Designing an antibody Fv against a Kribbella family I36 peptidase inhibitor

The surface covered by this antibody Fv was a stretch of strands and loops beside a short helix on a peptidase inhibitor family I36 protein from Kribbella. The strands offered leucines, isoleucines and accessible backbone, while the surrounding loops and the helix added glutamates, arginines and a tyrosine.

The target sequence was: MQLIRTLAVTAAVGSVVAGLGTIPAQAATGYARCPANRFCVFTGTNGSGVMAYFNDANDPNLGDTSGPRGMNNNIESIWNRRGDEWGLYNDANYKGGLTLILAGAKGNIEARYRNLATSVQDLRA

The starting Fv was: VH: QVQLVQSGAEVKKPGASVKVSCKVSGYTFRYLYIHWVRQAPGKGLEWMGGFLPRFRRTIYAQKFQGRVTMTEDTSTDTAYMELSSLRSEDTAVYYCATEDIVHLGRPRDHPWGRGTLVTVSS VL: QSALTQPPSASGSPGQSVTISCTGTSSDNIGKYFVSWYQQHPGKAPKLMIYEDDERASGVPDRFSGSKSGNTASLTVSGLQAEDEADYYCSSYDFRTDKTVFGTGTKVTVL

Predicted complex (target, then binder):
Amino acid sequence: MQLIRTLAVTAAVGSVVAGLGTIPAQAATGYARCPANRFCVFTGTNGSGVMAYFNDANDPNLGDTSGPRGMNNNIESIWNRRGDEWGLYNDANYKGGLTLILAGAKGNIEARYRNLATSVQDLRA
Amino acid sequence: QVQLVQSGAEVKKPGASVKVSCKVSGYTFRYLYIHWVRQAPGKGLEWMGGFLPRFRRTIYAQKFQGRVTMTEDTSTDTAYMELSSLRSEDTAVYYCATEDIVHLGRPRDHPWGRGTLVTVSS
Amino acid sequence: QSALTQPPSASGSPGQSVTISCTGTSSDNIGKYFVSWYQQHPGKAPKLMIYEDDERASGVPDRFSGSKSGNTASLTVSGLQAEDEADYYCSSYDFRTDKTVFGTGTKVTVL
Repeated sequence: MQLIRTLAVTAAVGSVVAGLGTIPAQAATGYARCPANRFCVFTGTNGSGVMAYFNDANDPNLGDTSGPRGMNNNIESIWNRRGDEWGLYNDANYKGGLTLILAGAKGNIEARYRNLATSVQDLRA
Repeated sequence: QVQLVQSGAEVKKPGASVKVSCKVSGYTFRYLYIHWVRQAPGKGLEWMGGFLPRFRRTIYAQKFQGRVTMTEDTSTDTAYMELSSLRSEDTAVYYCATEDIVHLGRPRDHPWGRGTLVTVSS
Repeated sequence: QSALTQPPSASGSPGQSVTISCTGTSSDNIGKYFVSWYQQHPGKAPKLMIYEDDERASGVPDRFSGSKSGNTASLTVSGLQAEDEADYYCSSYDFRTDKTVFGTGTKVTVL
């Protein structure tokens, strides 16, 4: 009698929501991990490191447990595949305006402004 | 590139107010952080405050809190600084200065207006 | 808000180097802030030379360089030329409060 080990379902919203918005793309690395119509942030330059993304839900505190892990004070590059502008802020709750990210923008944050963002906000036109 | 045209010189009496304008051209107004800086004759630069149109945020230097108001008119891409309850020590050249808030691999250019002389005398 | 401390004057001969210091207070160390440097000729508006501690502004020659270590920032002007005679101001930006503080200013004389 062979028991099929039932995998613990981790379909809980928190475990698959952010990271698995990405389909396991076999060769996808760097910026290519950024889904269409999303604002993507990366912990490394040139789309490297850990990626997180947002649709139109702001994050008032990247350092709390309700947001993407490891992004607080750790964003170095971005790809804004959305049609609206985004604000990055040094403090929680959209305070200490750090930089404006234009629609369609892709690239590295200027070195002095890297790793300082604590909140992000969709700045709807 | 970015050009800043300030309003002309003004002479005011103590207790009056002055409103200095700074018209921005050659760049998108809402992508700028706009600073107001003054310089009394023979003295150094003194930051009065800053204004972020896109983020709708104003920061005043503590020394001027309660006397300064910074506003804008987006239809004319013009920033304003109003200083009330003027005193003789408020005699200075008042500058607007801008910086780009799009920090994605861009060279920095922090252009300044030519300045507006405000003279406070009885 | 106290001004950043700069020497009141500095001088050098053509072709020499001049270094200007900019020091925060004991209670407000500028090591955690972005430092900029401005040049001002008499009767003119200030012109940005260096931003973010060590980045040259557009059109500024590479003989102007900035650095920061601990509570002190420095502007070095190498290959000194007559047109470098001006007043120089540092500034710091505190992105926690969005406030700016200027230095006391340094008059550079080219001998």

All structures and binding outcomes here came from computation, and none was measured. Binder residues carry HC or LC for the heavy or light chain, and residues without a prefix belong to the target. Numbering runs sequentially along each chain instead of following an antibody scheme.

In the starting model, CDR-H3 lay along the strands and made backbone hydrogen bonds to T99, L100 and E110. CDR-H1 and CDR-H2 reached E85 and nearby leucines, and the light chain covered R112 and Y113 on the helix. Each variant was built on the current lead, meaning the best design so far, and compared with it.

The first variant was HC R54N/R57M in CDR-H2. HC R54 had formed a salt bridge with E85, rested against L100 and L123, and hydrogen bonded to the L123 backbone, whereas HC R57 only grazed G96. Predicted binding was weaker, and the complex could not be modelled reliably. Losing the well-connected arginine was a plausible cause, but the two mutations were not separated.

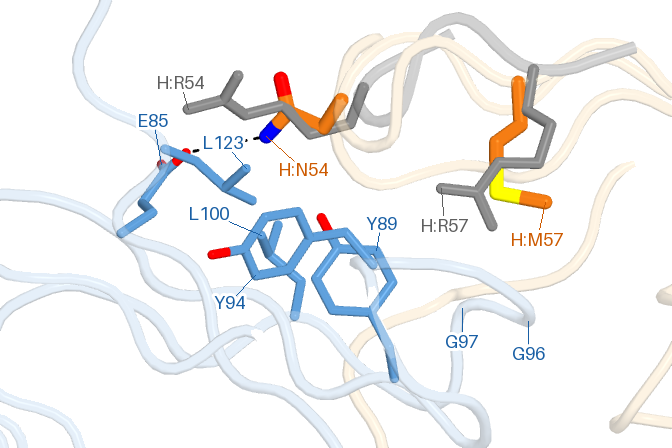
HC R54N/R57M near E85, G96, L100 and L123, with old side chains in gray, new ones in orange and target residues in blue. Here and below, any dashes link polar atoms that lie close in one sampled model; the text goes by what most predictions agree on, which may be fewer bonds.

HC L104P/G105E changed neighboring residues in CDR-H3. The leucine had nestled among I78, A105, G107, N108 and I109, and the glycine had brushed N108 and E110. This variant scored far below the starting design. No dependable pose emerged, so the contacts could not show which mutation was responsible.

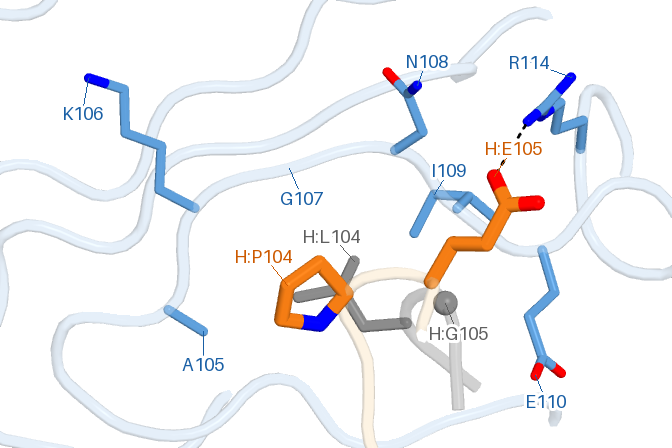
HC L104P/G105E beside the target segment from A105 to E110.

HC R54K put a different positive side chain in place of the arginine that paired with E85 and bonded to the L123 backbone. Predicted binding was much weaker, with no trustworthy placement of the Fv. In this background, the interface may have relied on arginine's broader hydrogen-bonding group as well as its charge.

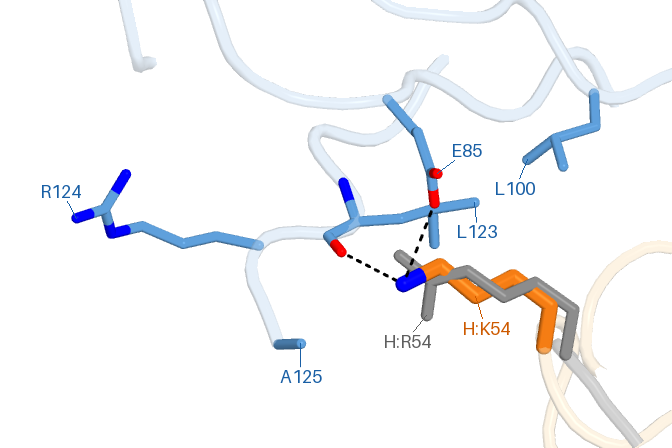
HC R54K with target residues E85, L100 and L123.

HC H103G removed a CDR-H3 side chain that had touched T99, E110 and Y113 and hydrogen bonded to the latter two. Predicted binding was essentially unchanged, and the mutation was not kept. Glycine preserved the backbone bonds to T99 and E110 and added one to L100, while HC E99 gained a salt bridge with R112. Either the histidine ring contributed little overall, or the new contacts made up for it.

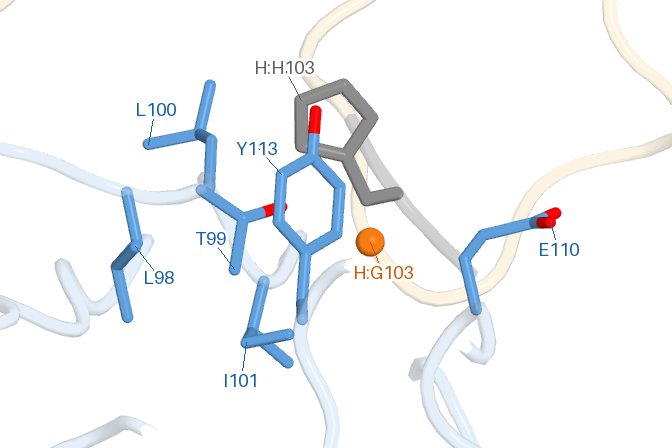
HC H103G among T99, L100, E110 and Y113.

Next came HC L104R, at the leucine lying against I78, I109 and their neighbors. It was a far poorer predicted binder and gave no reliable pose. A long, charged side chain probably fitted badly into this largely nonpolar site, where it would have had to shed bound water.

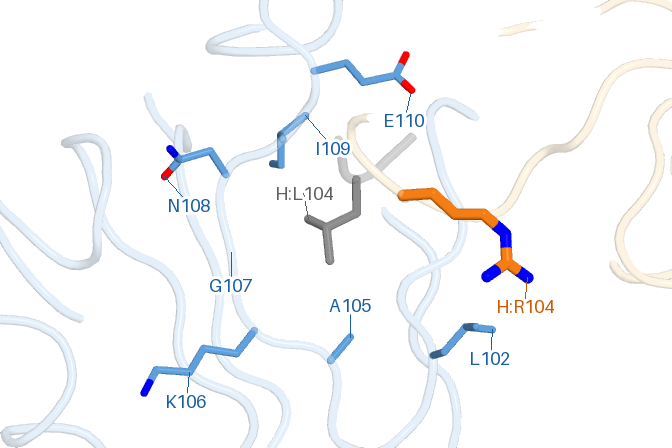
HC L104R laid onto the earlier design's pose, near A105, G107, N108 and I109.

HC R108Y altered a CDR-H3 residue that had no consistent contact with the target. The variant scored about level with the starting design, which remained the current lead. The tyrosine found no lasting partner either, which probably explained the indifference, although a few contacts appeared elsewhere.

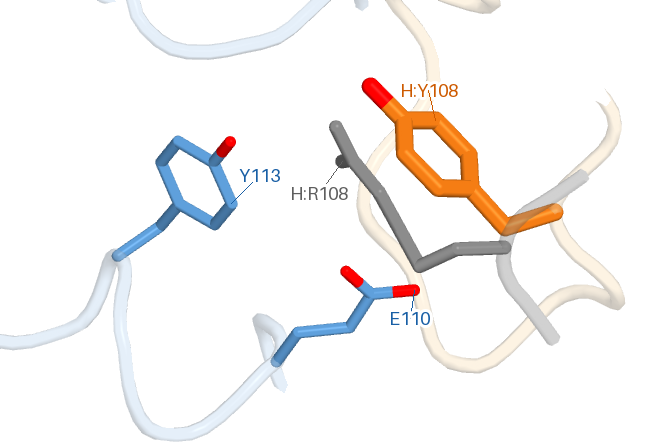
HC R108Y shown with E110 and Y113.

In HC F55H, the residue replaced was a CDR-H2 phenylalanine that had leaned on Y89, G97 and L123. Predicted binding was reduced. The pose was too uncertain to read, but a smaller, more polar ring was likely a worse match for those hydrophobic neighbors.

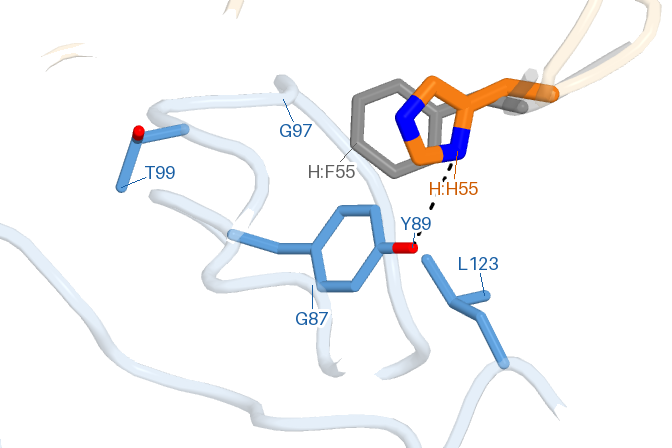
HC F55H next to Y89, G97 and L123.

HC H103R exchanged the histidine lying against T99, E110 and Y113 for a longer, positively charged residue. Predicted binding was much stronger, and this variant became the current lead. The arginine hydrogen bonded to the L98 backbone while keeping the packing with T99 and Y113, the hydrogen bond to Y113 and the backbone pairing with E110. Elsewhere, HC E99 paired with R112 and HC R57 bonded to the G96 backbone, though HC R54 lost some contacts. Arginine's reach and its ability to both pack and donate hydrogen bonds may have outweighed the nearby positive charge of R112.

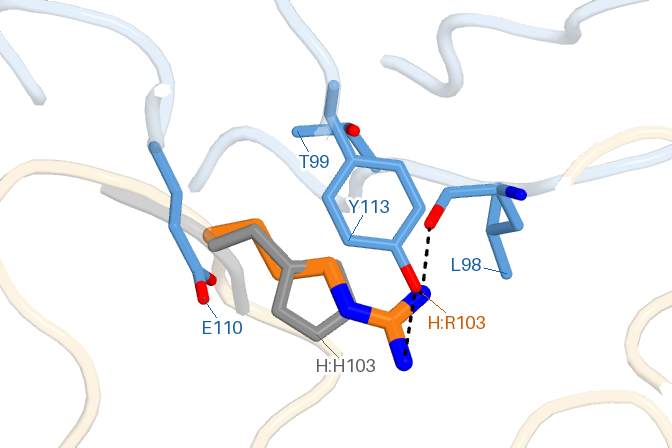
HC H103R with L98, T99, E110 and Y113.

HC L104P was then tried alone, with the leucine now touching I78, I101 and I109. The variant scored below the current lead. Proline reached I78 and G107 but neither I101 nor I109, and HC R103 lost its bond to the L98 backbone. The short, rigid residue probably covered the hydrophobic site less well and disturbed the adjoining loop.

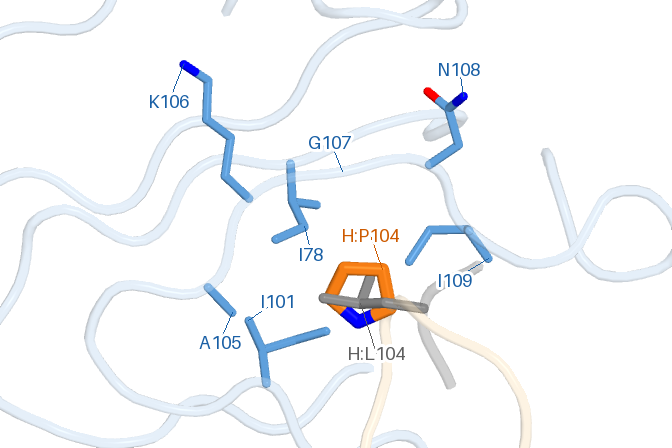
HC L104P near I78, I101, G107 and I109.

HC Y31T and LC F34V together replaced an aromatic residue in the first CDR of each chain. The tyrosine had rested on L100 and L102, and the phenylalanine on A111 and R112. Predicted binding improved, and both mutations were carried forward. HC T31 touched only L100, LC V34 sat against R112 and Y113, and HC R54 regained its contacts with L100 and the L123 backbone. Smaller side chains may have let the Fv settle differently, but neither mutation could be credited alone.

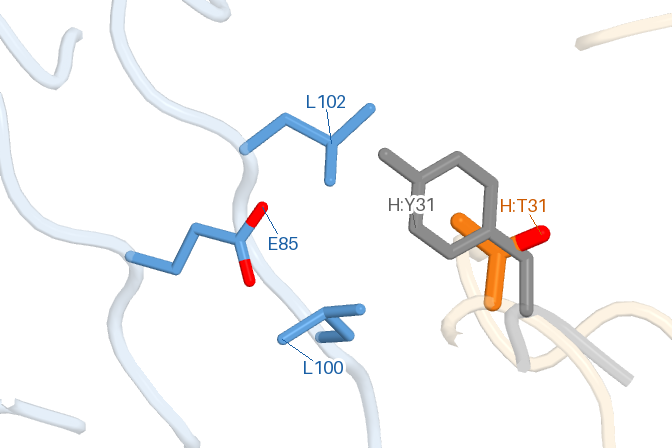
HC Y31T beside E85, L100 and L102.

HC G105E added an acidic side chain where glycine had offered only a backbone hydrogen bond to E110. The result was a better predicted binder, which took over as the current lead. The glutamate formed a salt bridge with R114, hydrogen bonded to N108 through both backbone and side chain, and lay against N108 and E110. These added polar contacts likely explained the gain. They also pointed to proline as the trouble in HC L104P/G105E, although that pair had been made in a different background.

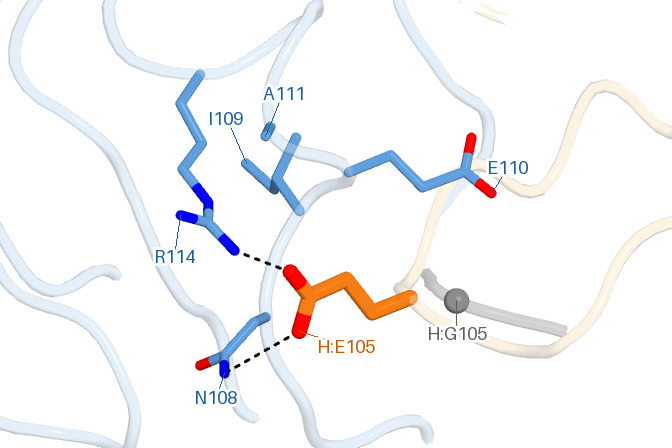
HC G105E with N108, E110 and R114.

HC V102I/R103T changed the valine lying on L100 and L102 along with the arginine that engaged L98, T99, E110 and Y113. Predicted binding was sharply reduced. The contacts did not explain this, since isoleucine kept the valine's partners and threonine kept the arginine's, even adding a hydrogen bond to T99. Loss of arginine's length or charge was a reasonable suspect, but crowding by isoleucine could not be excluded.

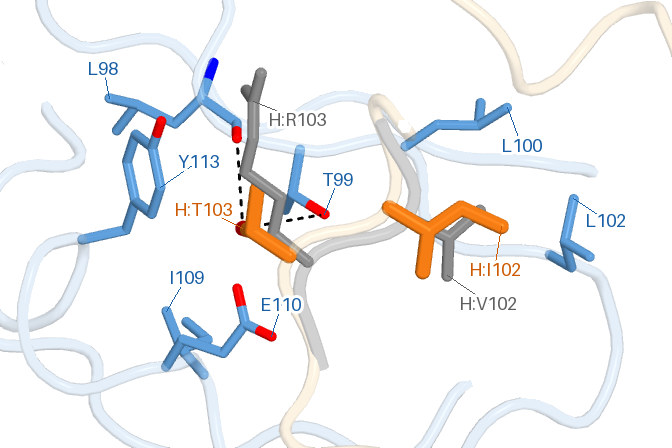
HC V102I/R103T among L98, T99, L100, L102 and Y113.

HC R54K came up again, with the arginine still bridging to E85, touching L100 and L123, and bonding to the L123 backbone. Predicted binding stayed about the same, and the current lead kept its arginine. Lysine preserved the salt bridge and the packing, giving up only the backbone bond. The same mutation had been very costly in the starting design, so the changes accumulated since then may have made the interface less dependent on this residue.

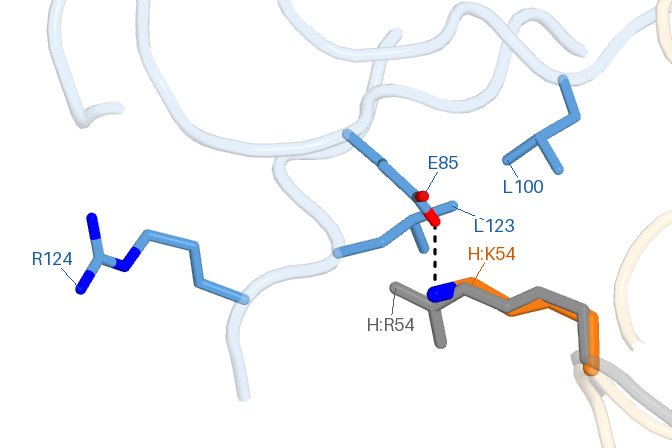
HC R54K near E85, L100, L123 and R124.

HC I101N replaced a CDR-H3 isoleucine whose backbone bonded to T99 and L100 and whose side chain lay against L100. This was a poorer predicted binder than the current lead. Asparagine retained the backbone bonds but lost the packing, which suggested that nonpolar contact with L100 mattered in its own right.

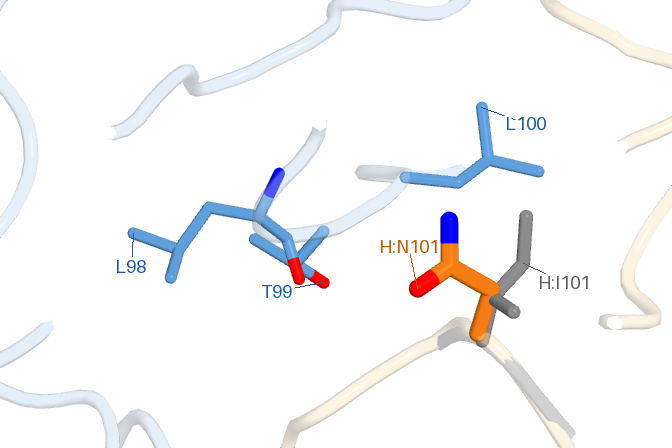
HC I101N alongside L98, T99 and L100.

In CDR-L3, LC F95P swapped out a ring that had spanned N90, L98, Y113 and L116. Predicted binding was weaker. Proline still touched Y113 and L116 and made backbone hydrogen bonds with N90 and G97, but it no longer packed against N90 or L98. The new bonds apparently did not make up for the broad aromatic surface.

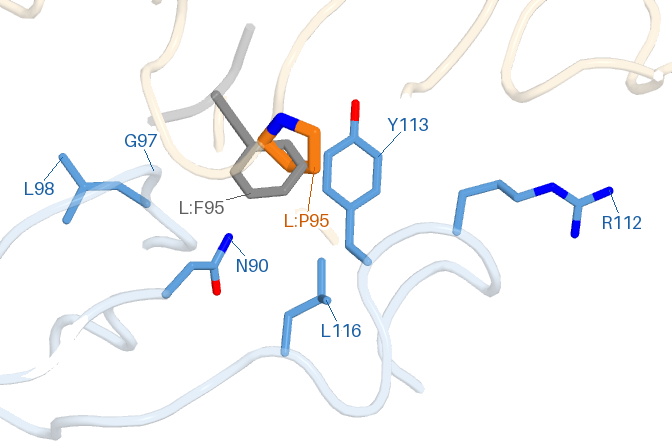
LC F95P with N90, G97, L98, Y113 and L116.

LC V34Y/R96N changed the valine beside R112 and Y113 and an arginine that had formed a salt bridge with D91. The pair scored far below the current lead. Tyrosine kept both helix contacts and bonded to the R112 backbone, while asparagine traded the salt bridge for a hydrogen bond to N90. The lost charge pair, the return of a bulky ring at LC position 34, or both could have been responsible.

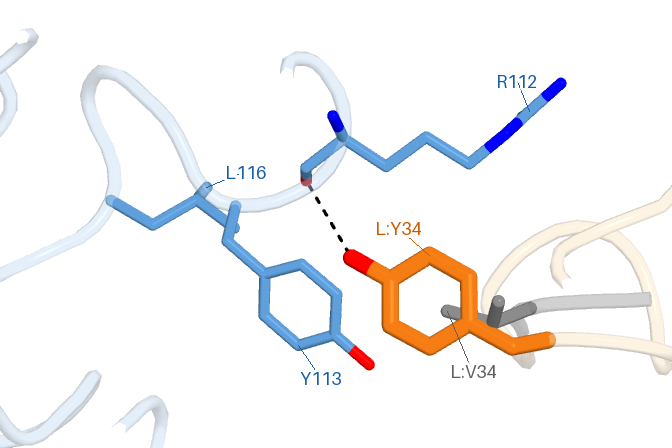
LC V34Y next to R112, Y113 and L116.

The best design overall carried HC Y31T/H103R/G105E and LC F34V. Its predicted binding was much stronger than that of the starting Fv, and its interface was modelled with confidence.

Its sequence was: VH: QVQLVQSGAEVKKPGASVKVSCKVSGYTFRTLYIHWVRQAPGKGLEWMGGFLPRFRRTIYAQKFQGRVTMTEDTSTDTAYMELSSLRSEDTAVYYCATEDIVRLERPRDHPWGRGTLVTVSS VL: QSALTQPPSASGSPGQSVTISCTGTSSDNIGKYVVSWYQQHPGKAPKLMIYEDDERASGVPDRFSGSKSGNTASLTVSGLQAEDEADYYCSSYDFRTDKTVFGTGTKVTVL

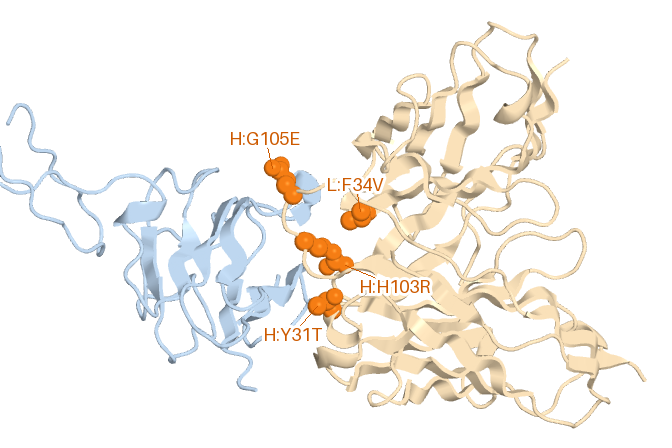
The whole final complex, with the target in pale blue, the binder in pale orange and side chains that differ from the start as orange spheres.

Against this target, the predictions favored a CDR-H3 whose backbone bonded to T99, L100, N108 and E110, with side chains matched to each patch along the way. That meant nonpolar residues at HC 101 and HC 102 over L100 and L102, arginine at HC 103 against T99 and Y113, leucine at HC 104 against I78 and I109, and glutamate at HC 105 facing N108 and R114. Around that core, they favored phenylalanine at HC 55 and LC 95 and, as a pair, the smaller HC T31 and LC V34. The best model also placed HC R30 and HC R54 opposite E85 and LC R96 opposite D91, with lysine tolerated at HC 54 only in the later background.

The predictions disfavored proline or arginine at HC 104, polar replacements at HC 55 and HC 101, and proline at LC 95. Paired mutations that removed the arginine at HC 54, HC 103 or LC 96 also reduced predicted binding, and a new hydrogen bond was no guarantee of making up for lost packing or charge.